# Shaping a minibinder for a bacterial HEPN domain

How can a small protein cover a surface where oily side chains lie beside charged ones? Burying nonpolar groups is generally favorable, but stripping water from polar groups is costly unless they find new partners. A 93-residue minibinder faces this problem on the mostly helical surface of its target, a bacterial HEPN domain-containing protein.

Every structure and outcome here is computed, and none comes from an experiment.

Target sequence: MKSETKIWLDYAEENLKSSKILLDNKLYNPSLQNTQQSVEKALKAIVVEYGINLKRTHDILELKYLLQRKDIIVNISDDECDLLNAIYLPSKYPMLGNHL

Starting binder: MAKEYTREELIELFKEVKEAIEKGDVDKLDEKKIFLYIIYVFLDPNAVEKIFEEGGIDPDEEKDIALELVEKYLEKFSKEMLKLIEELKEKNQ

Predicted complex (target, then binder):
């Protein structure tokens, strides 16, 4: 395993563990935030390990398609990737404001 | 998605999702409606406070109703991430 891959993977596992603890304690917003971070970092770890050129992105759908082009299946739908991307967006930008 | 909904449409969406959860009919809903509901109810409830007031919607009640939806998706994402991490570790043994 590459050193950079291990770094991404260690962070992803930390976020995943945090997400489970937060969910078990009914802290749903922090749990959702940690889940999104776990997904992003786990996908980045795989991208780096397979030698795919890693972009500076938080876009889960983009990461999924980079892996898909290498025949690496991520069982998260495109709509679910869009949910994870929306979780990444700061909550202080409500969809009701200038976008409704 | 962010530019497709008026306040009145969001109030109707929240009532539609709430009714479906109470009847056990969530599987009949458009998945995009479920996701929009999760975003507004859990991630930015302060942004929708005025809409909740106008629609007679109690935000605490909506969170209790939506708990099963959130838990379902968090479990699915967690399971997929554990699978991918395990697969990556197996390749490097």
């Amino acid at each position: 395993m590459k050193s950079e891959t291990k770094i991404w993977l260690d962070y992803a596992e930390e976020n995943l563990k945090s997400s489970k603890i937060l969910l078990d304690n009914k802290l749903y917003n922090p749990s959702l935030q940690n889940t999104q971070q776990s997904v992003e970092k786990a996908l980045k770890a795989i991208v780096v390990e397979y030698g795919i050129n890693l972009k500076r992105t938080h876009d889960i759908l983009e990461l999924k398609y980079l892996l898909q082009r290498k025949d690496i299946i991520v069982n998260i739908s495109d709509d679910e990737c869009d949910l994870l991307n929306a979780i990444y967006l700061p909550s202080k930008y409500p969809m009701l404001g200038n976008h409704l | 998605m962010a530019k497709e909904y008026t306040r009145e449409e969001l109030i109707e969406l929240f009532k539609e999702v709430k009714e479906a959860i109470e009847k056990g009919d969530v599987d009949k809903l458009d998945e995009k409606k479920i996701f929009l509901y999760i975003i507004y109810v859990f991630l930015d409830p302060n942004a929708v406070e005025k809409i909740f007031e106008e629609g007679g919607i109690d935000p605490d009640e909506e969170k209790d109703i939506a708990l099963e939806l959130v838990e379902k998706y968090l479990e699915k994402f967690s399971k997929e991430m554990l699978k991918l991490i395990e697969e990556l570790k197996e390749k490097n043994q």

Each trial is compared with the working design, the best binder so far, and edits are carried forward only where stated. Edited residues belong to the binder, and the residues they touch belong to the target.

## Trial 1

Glu31, in the binder's second helix, lies near the like charges of target Asp79 and Glu80. How does Glu31Asp affect the thermodynamic favorability of binding?

Prediction: It is essentially unaffected. Asp31 just grazes Asp79. Shortening the side chain preserves its negative charge, which may be why little changes.

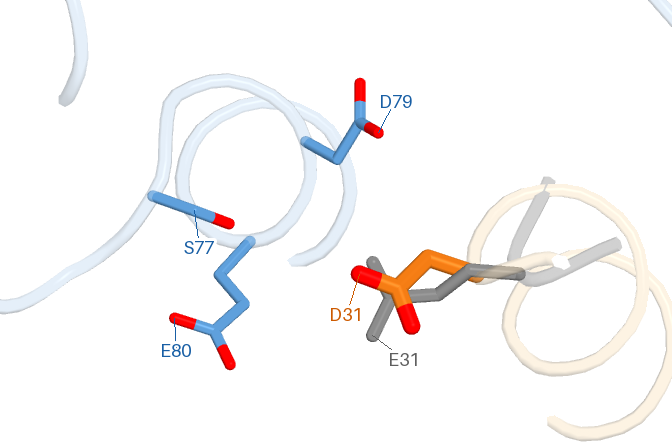
Glu31Asp near target Asp79 and Glu80, with the old side chain gray, the new one orange and target residues blue. Here and below, any dashes link polar atoms that lie close in one sampled model; the text follows the consensus of the predictions, so the two can differ.

## Trial 2

Glu71, in the fourth helix, brushes target Leu23 and Tyr28. Which way does affinity move with Glu71Lys?

Prediction: It stays about level. Lys71 rests against Leu23, but neither charge has a salt-bridge partner on the target, so the sign probably matters little.

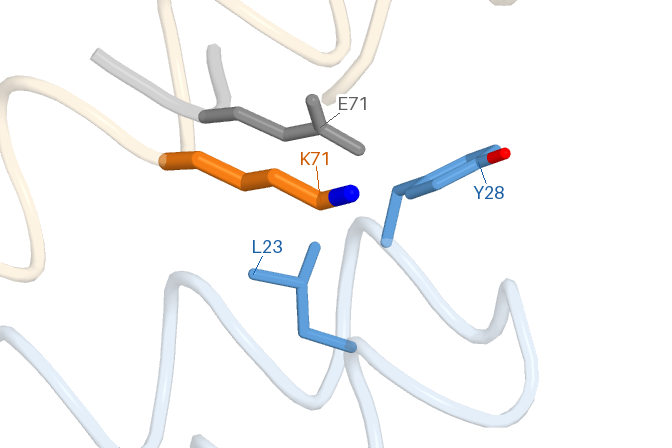
Glu71Lys beside target Leu23 and Tyr28.

## Trial 3

Ser78, in the fourth helix, only just reaches target Leu16 and Lys20. Would Ser78Leu make the binder bind any differently?

Prediction: No, essentially no differently. Leucine also reaches Ser19, Leu23 and Thr35, but every touch is light, suggesting little added burial.

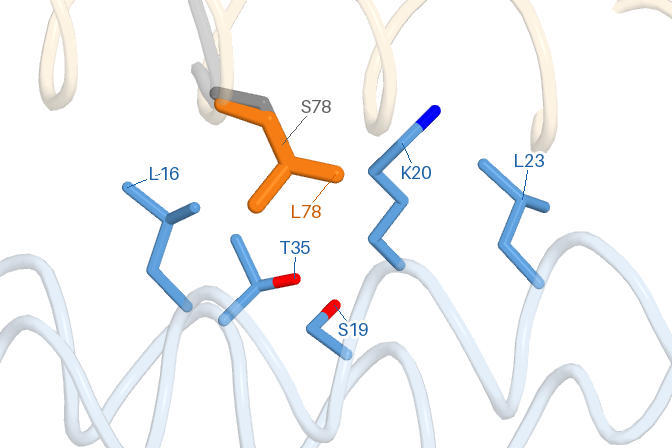
Ser78Leu among target Leu16, Ser19, Lys20, Leu23 and Thr35.

## Trial 4

Farther along that helix, Leu84 lies against target Ile46 and Val74, and Ile85 against Leu9, Glu13 and Ala42. Is Leu84Met + Ile85Ala harmful or helpful to the complex?

Prediction: Harmful. Met84 keeps leucine's partners, while Ala85 retains only Leu9. Lost packing at 85 is a plausible cause, though neither edit is tested alone.

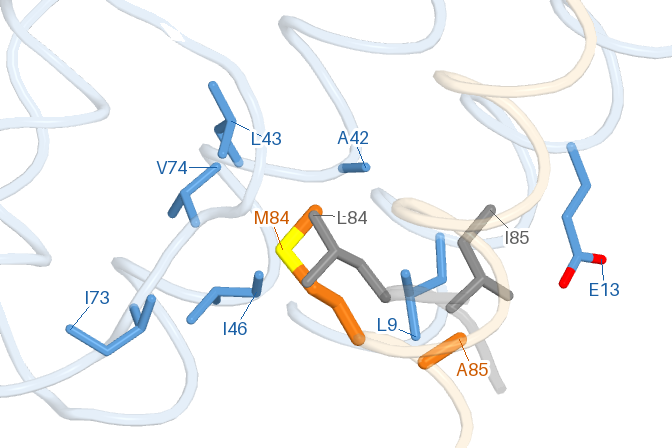
Leu84Met + Ile85Ala with target Leu9, Glu13, Ala42, Ile46 and Val74.

## Trial 5

Ile38, in the second helix, skims target Leu83. What does Ile38Gln do to the favorability of binding?

Prediction: It goes down. Gln38 also skims Leu83, but binder Phe35 loses its packing against target Asp79 and Glu80. A polar residue here may unsettle how the helix sits.

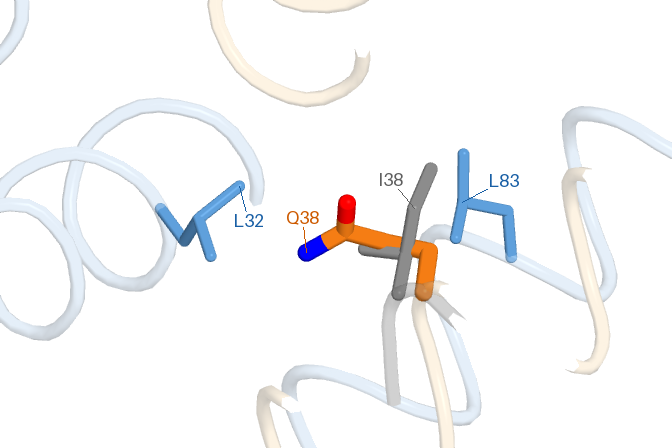
Ile38Gln near target Leu32 and Leu83.

## Trial 6

Binder Phe77 nestles among target Thr35, Ile76, Glu80, Leu83 and Leu84. Binder Leu84 meets Ile46 and Val74, while binder Leu36 has no lasting target contact. Where does affinity go with Leu36Ser + Phe77Asn + Leu84Arg?

Prediction: Nowhere much. The binder shifts, with Asn77 touching Thr35 and hydrogen-bonding to Glu80. Arg84 grazes Asn75, and Ser36 remains unengaged. New contacts, including binder Tyr73 against target Leu32, may offset the lost packing.

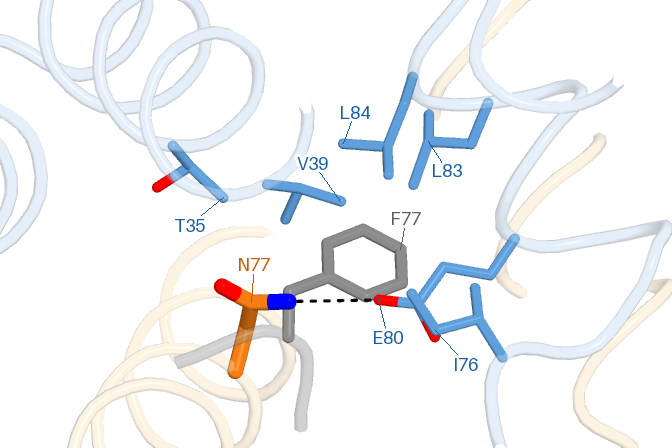
Phe77Asn among target Thr35, Ile76, Glu80, Leu83 and Leu84.

## Trial 7

Leu74, in the fourth helix, presses against target Leu23, Leu32 and Thr35. Would Leu74Ala change how tightly the binder holds?

Prediction: Yes, it binds more strongly, and the edit is carried forward. Ala74 only brushes Leu23 and Thr35, while binder Tyr40 gains a hydrogen bond to the backbone of target Pro94. Less bulk may let the binder settle better elsewhere.

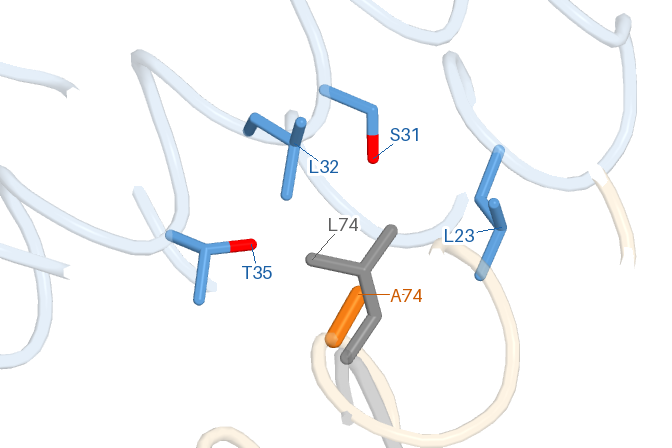
Leu74Ala facing target Leu23, Ser31, Leu32 and Thr35.

## Trial 8

Leu43, ending the second helix, touches target loop residues Pro90, Tyr93 and Met95. Leu88, in the fourth, touches Leu9, Ile46 and Glu49. Does Leu43Tyr + Leu88Phe harm or help the complex?

Prediction: It helps, and both edits join the working design. Tyr43 keeps Pro90 and hydrogen-bonds to the backbone of Ile87. Phe88 spans Met1, Ile46, Glu49 and Tyr50. The new hydrogen bond, the broader ring or both could be responsible.

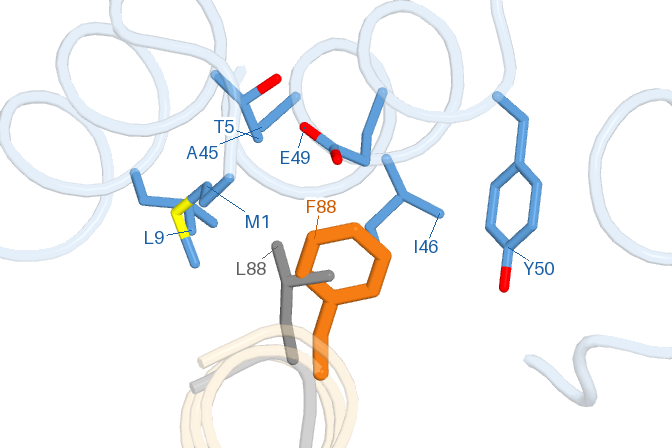
Leu88Phe with target Met1, Leu9, Ile46, Glu49 and Tyr50.

## Trial 9

Glu71 now leans on target Leu23. How does Glu71Lys affect the favorability of binding in this setting?

Prediction: It is about the same. Lysine leans on Tyr28 instead, apparently an even trade.

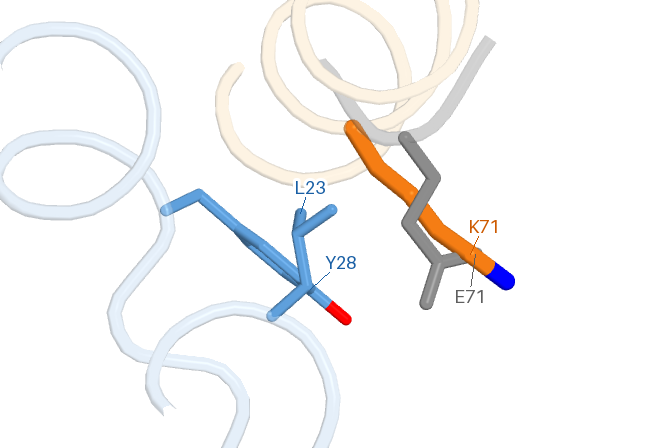
Glu71Lys with target Leu23 and Tyr28.

## Trial 10

Ile38 now sits against target Leu83. In which direction does Ile38Gln move affinity?

Prediction: Sharply downward. Gln38 has no stable target contact, the binder shifts, and its Lys32 and Phe35 lose their packing against target Asp79. As in trial 5, nonpolar bulk here seems to help seat the second helix.

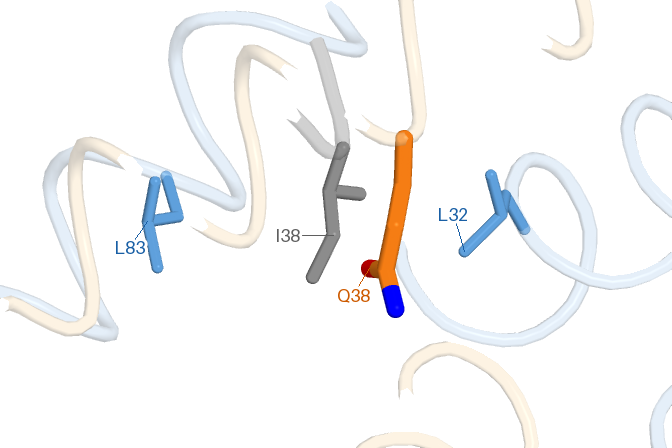
Ile38Gln with target Leu32 and Leu83.

## Trial 11

Glu31 lies near target Glu80, Ile39 contacts Leu83, Ala86 and Tyr93, and Leu67, in the fourth helix, contacts Lys26. Would binding differ with Glu31Tyr + Ile39Val + Leu67Met?

Prediction: Yes, it is far weaker. Tyr31 meets Asp79 and Asp82, Met67 meets Tyr28, and Val39 keeps only Tyr93. Binder Phe35 changes partners too, suggesting disturbed packing along the second helix, but no single edit can be blamed.

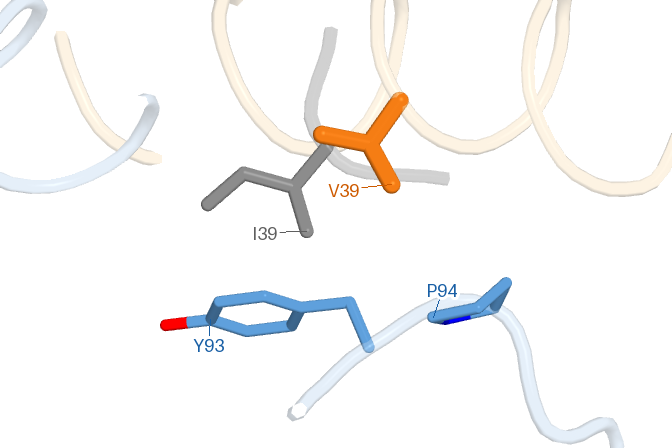
Ile39Val near target Tyr93 and Pro94, with the old binder overlaid on the new pose.

## Trial 12

Phe42, in the second helix, touches target Asn29, Leu32, Gln33 and Ile87, and its backbone hydrogen-bonds to Asn29. Is Phe42Met harmful or helpful?

Prediction: Helpful, so the edit is kept. Met42 has the same contacts, which leaves the gain without a direct explanation. Its flexibility may help neighboring binder Tyr43 make a new hydrogen bond to target Gln33.

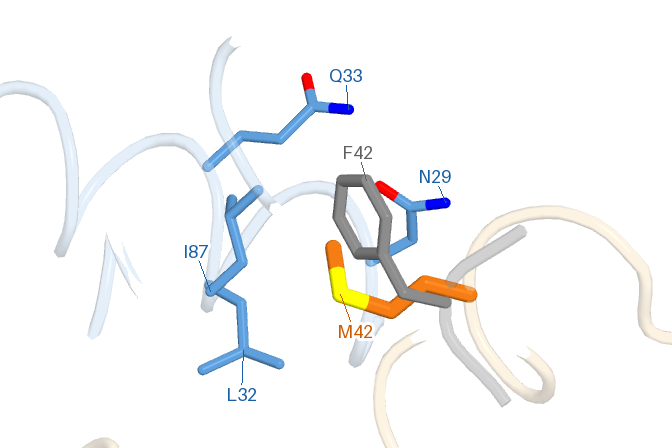
Phe42Met against target Asn29, Leu32, Gln33 and Ile87.

## Trial 13

Met81, in the fourth helix, lies among target Leu16, Val39 and Ile76. How does the favorability of binding respond to Met81Leu?

Prediction: It hardly changes. Leu81 keeps Leu16 and Val39, exchanging Ile76 for Ser38 and Ala42. Either nonpolar side chain appears to suit this patch.

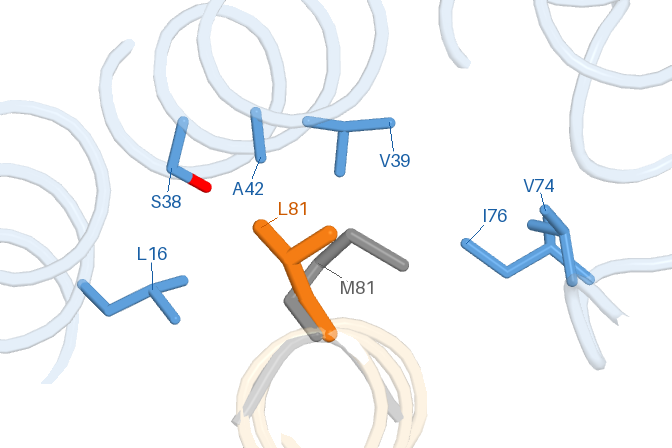
Met81Leu among target Leu16, Ser38, Val39, Ala42 and Ile76.

## Trial 14

Along the second helix, Lys32 touches target Asp79, Phe35 covers Asp79, Glu80 and Leu83, and Tyr40 meets Leu96. Which way does affinity move with Lys32Ala + Phe35Val + Tyr40Phe?

Prediction: Steeply downward. Ala32 scarcely reaches Asp79, Val35 loses Glu80, and Phe40 touches Met95 and Leu96. Removing positive charge and bulk beside the acidic patch may be costly, though the edits' effects cannot be separated.

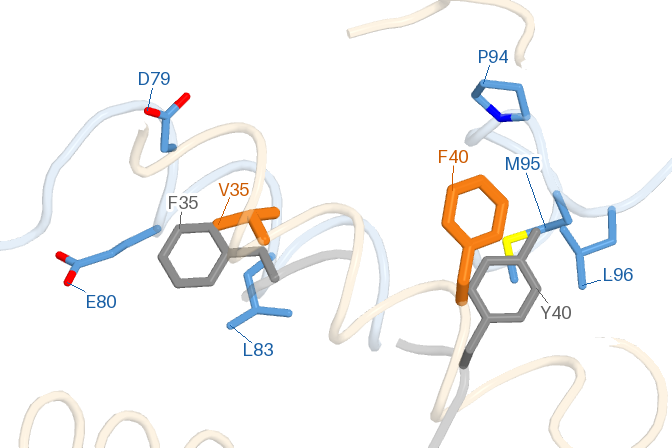
Phe35Val + Tyr40Phe with target Asp79, Glu80, Leu83, Met95 and Leu96.

## Trial 15

Phe77 still sits among target Thr35, Ile76, Glu80, Leu83 and Leu84. Would Phe77Asp leave the binder binding any differently?

Prediction: Yes, more weakly. The binder shifts, and Asp77 packs only against Ile76, close to negatively charged Glu80. Since neutral asparagine is tolerated alongside other edits in trial 6, repulsion probably adds to any cost of losing the ring.

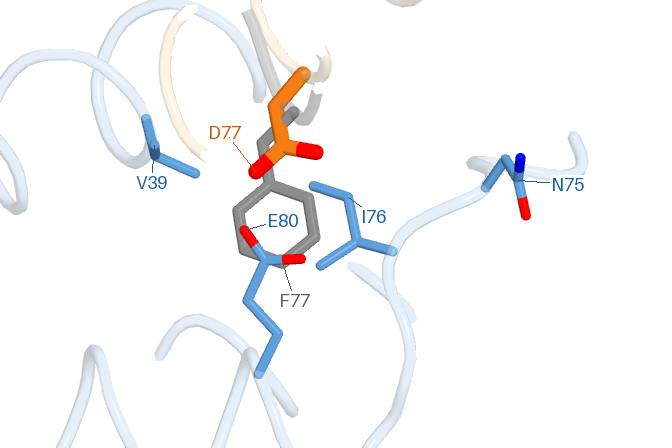
Phe77Asp near target Ile76 and Glu80, with the old binder overlaid on the new pose.

## Trial 16

Tyr43 touches target Ile87 and Pro90, hydrogen-bonding to Gln33 and the Ile87 backbone. Met81 contacts Leu16, Val39 and Ile76. Does Tyr43Leu + Met81Asn harm or help the complex?

Prediction: It harms it greatly. Leu43 keeps only Pro90. Asn81 hydrogen-bonds to Ser38 and touches Val39 but loses Leu16 and Ile76. An amide likely suits this oily patch poorly, and losing tyrosine may contribute.

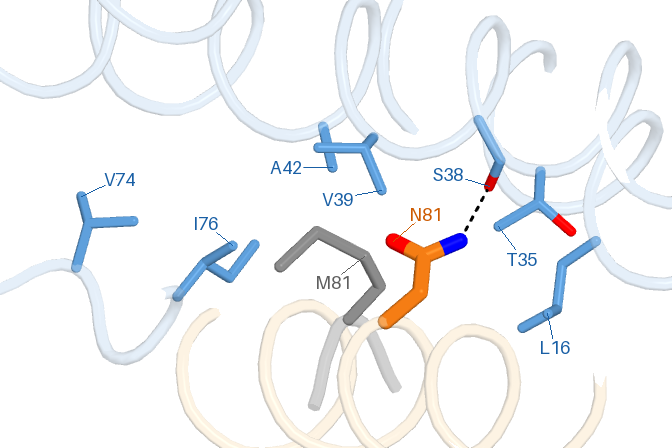
Met81Asn among target Leu16, Ser38, Val39 and Ile76.

## Trial 17

Tyr43 bonds to target Gln33 and Ile87. In the loop just after it, Asp44 touches Met95 and Leu96 and hydrogen-bonds to the backbone of Leu96 and Gly97. How does Tyr43Ile + Asp44Ala affect the favorability of binding?

Prediction: It is roughly unchanged. Ile43 rests on Pro90, Ala44 grazes Leu96, and the hydrogen bonds disappear. Those bonds may do little more than repay the cost of displacing water.

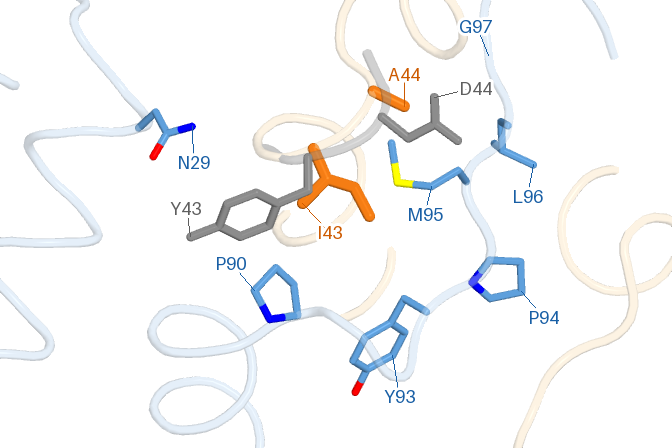
Tyr43Ile + Asp44Ala beside target Pro90, Met95, Leu96 and Gly97.

## Trial 18

Lys18, in the first helix, has no persistent target contact. Phe35 covers target Asp79, Glu80 and Leu83, and Glu71 touches Leu23. Where does affinity go with Lys18Arg + Phe35His + Glu71Lys?

Prediction: Upward, and all three edits are kept. Arg18 stays unengaged, His35 retains phenylalanine's partners, and Lys71 moves to Tyr28. A polar ring may suit the acidic patch better. Glu71Lys alone is neutral in earlier designs, but the source of this gain is not isolated.

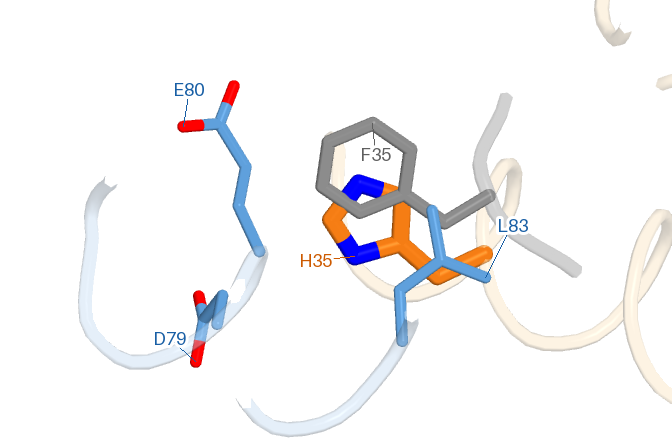
Phe35His against target Asp79, Glu80 and Leu83.

## What does this target want from a binder?

The best design carries Lys18Arg + Phe35His + Phe42Met + Leu43Tyr + Glu71Lys + Leu74Ala + Leu88Phe. Its interface is modelled with confidence, and its predicted binding is far better than at the start.

Final binder: MAKEYTREELIELFKEVREAIEKGDVDKLDEKKIHLYIIYVMYDPNAVEKIFEEGGIDPDEEKDIALELVKKYAEKFSKEMLKLIEEFKEKNQ

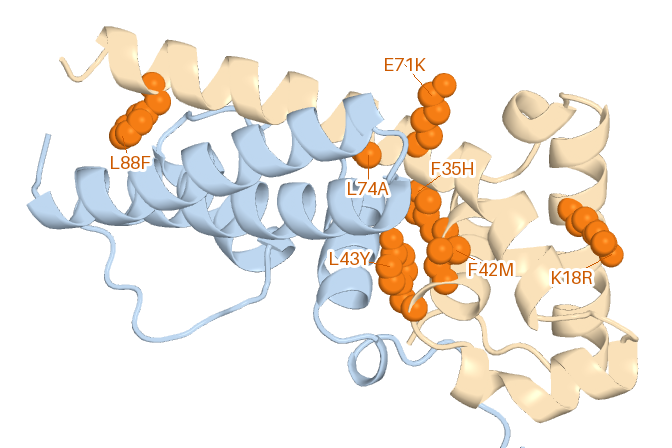
The final complex, with the target pale blue, the binder pale orange and side chains that differ from the start as orange spheres.

The predictions favor an interface carried by the binder's second and fourth helices. On the fourth, they favor a nonpolar face with well-chosen sizes: small alanine at 74, phenylalanine at 77, methionine or leucine at 81, isoleucine at 85 and possibly an aromatic ring at 88.

On the second, they favor isoleucine at 38, beside target Leu83, and flexible methionine at 42. Combined edits suggest, less firmly, lysine at 32 and histidine at 35 facing target Asp79 and its neighbors, with isoleucine at 39. Tyrosine fits at 43, although its hydrogen bonds appear dispensable.

The predictions disfavor glutamine at 38 and a negative charge at 77, near target Glu80. They also disfavor combinations that make 81 polar or trim 35, 39 or 85 to a small aliphatic side chain.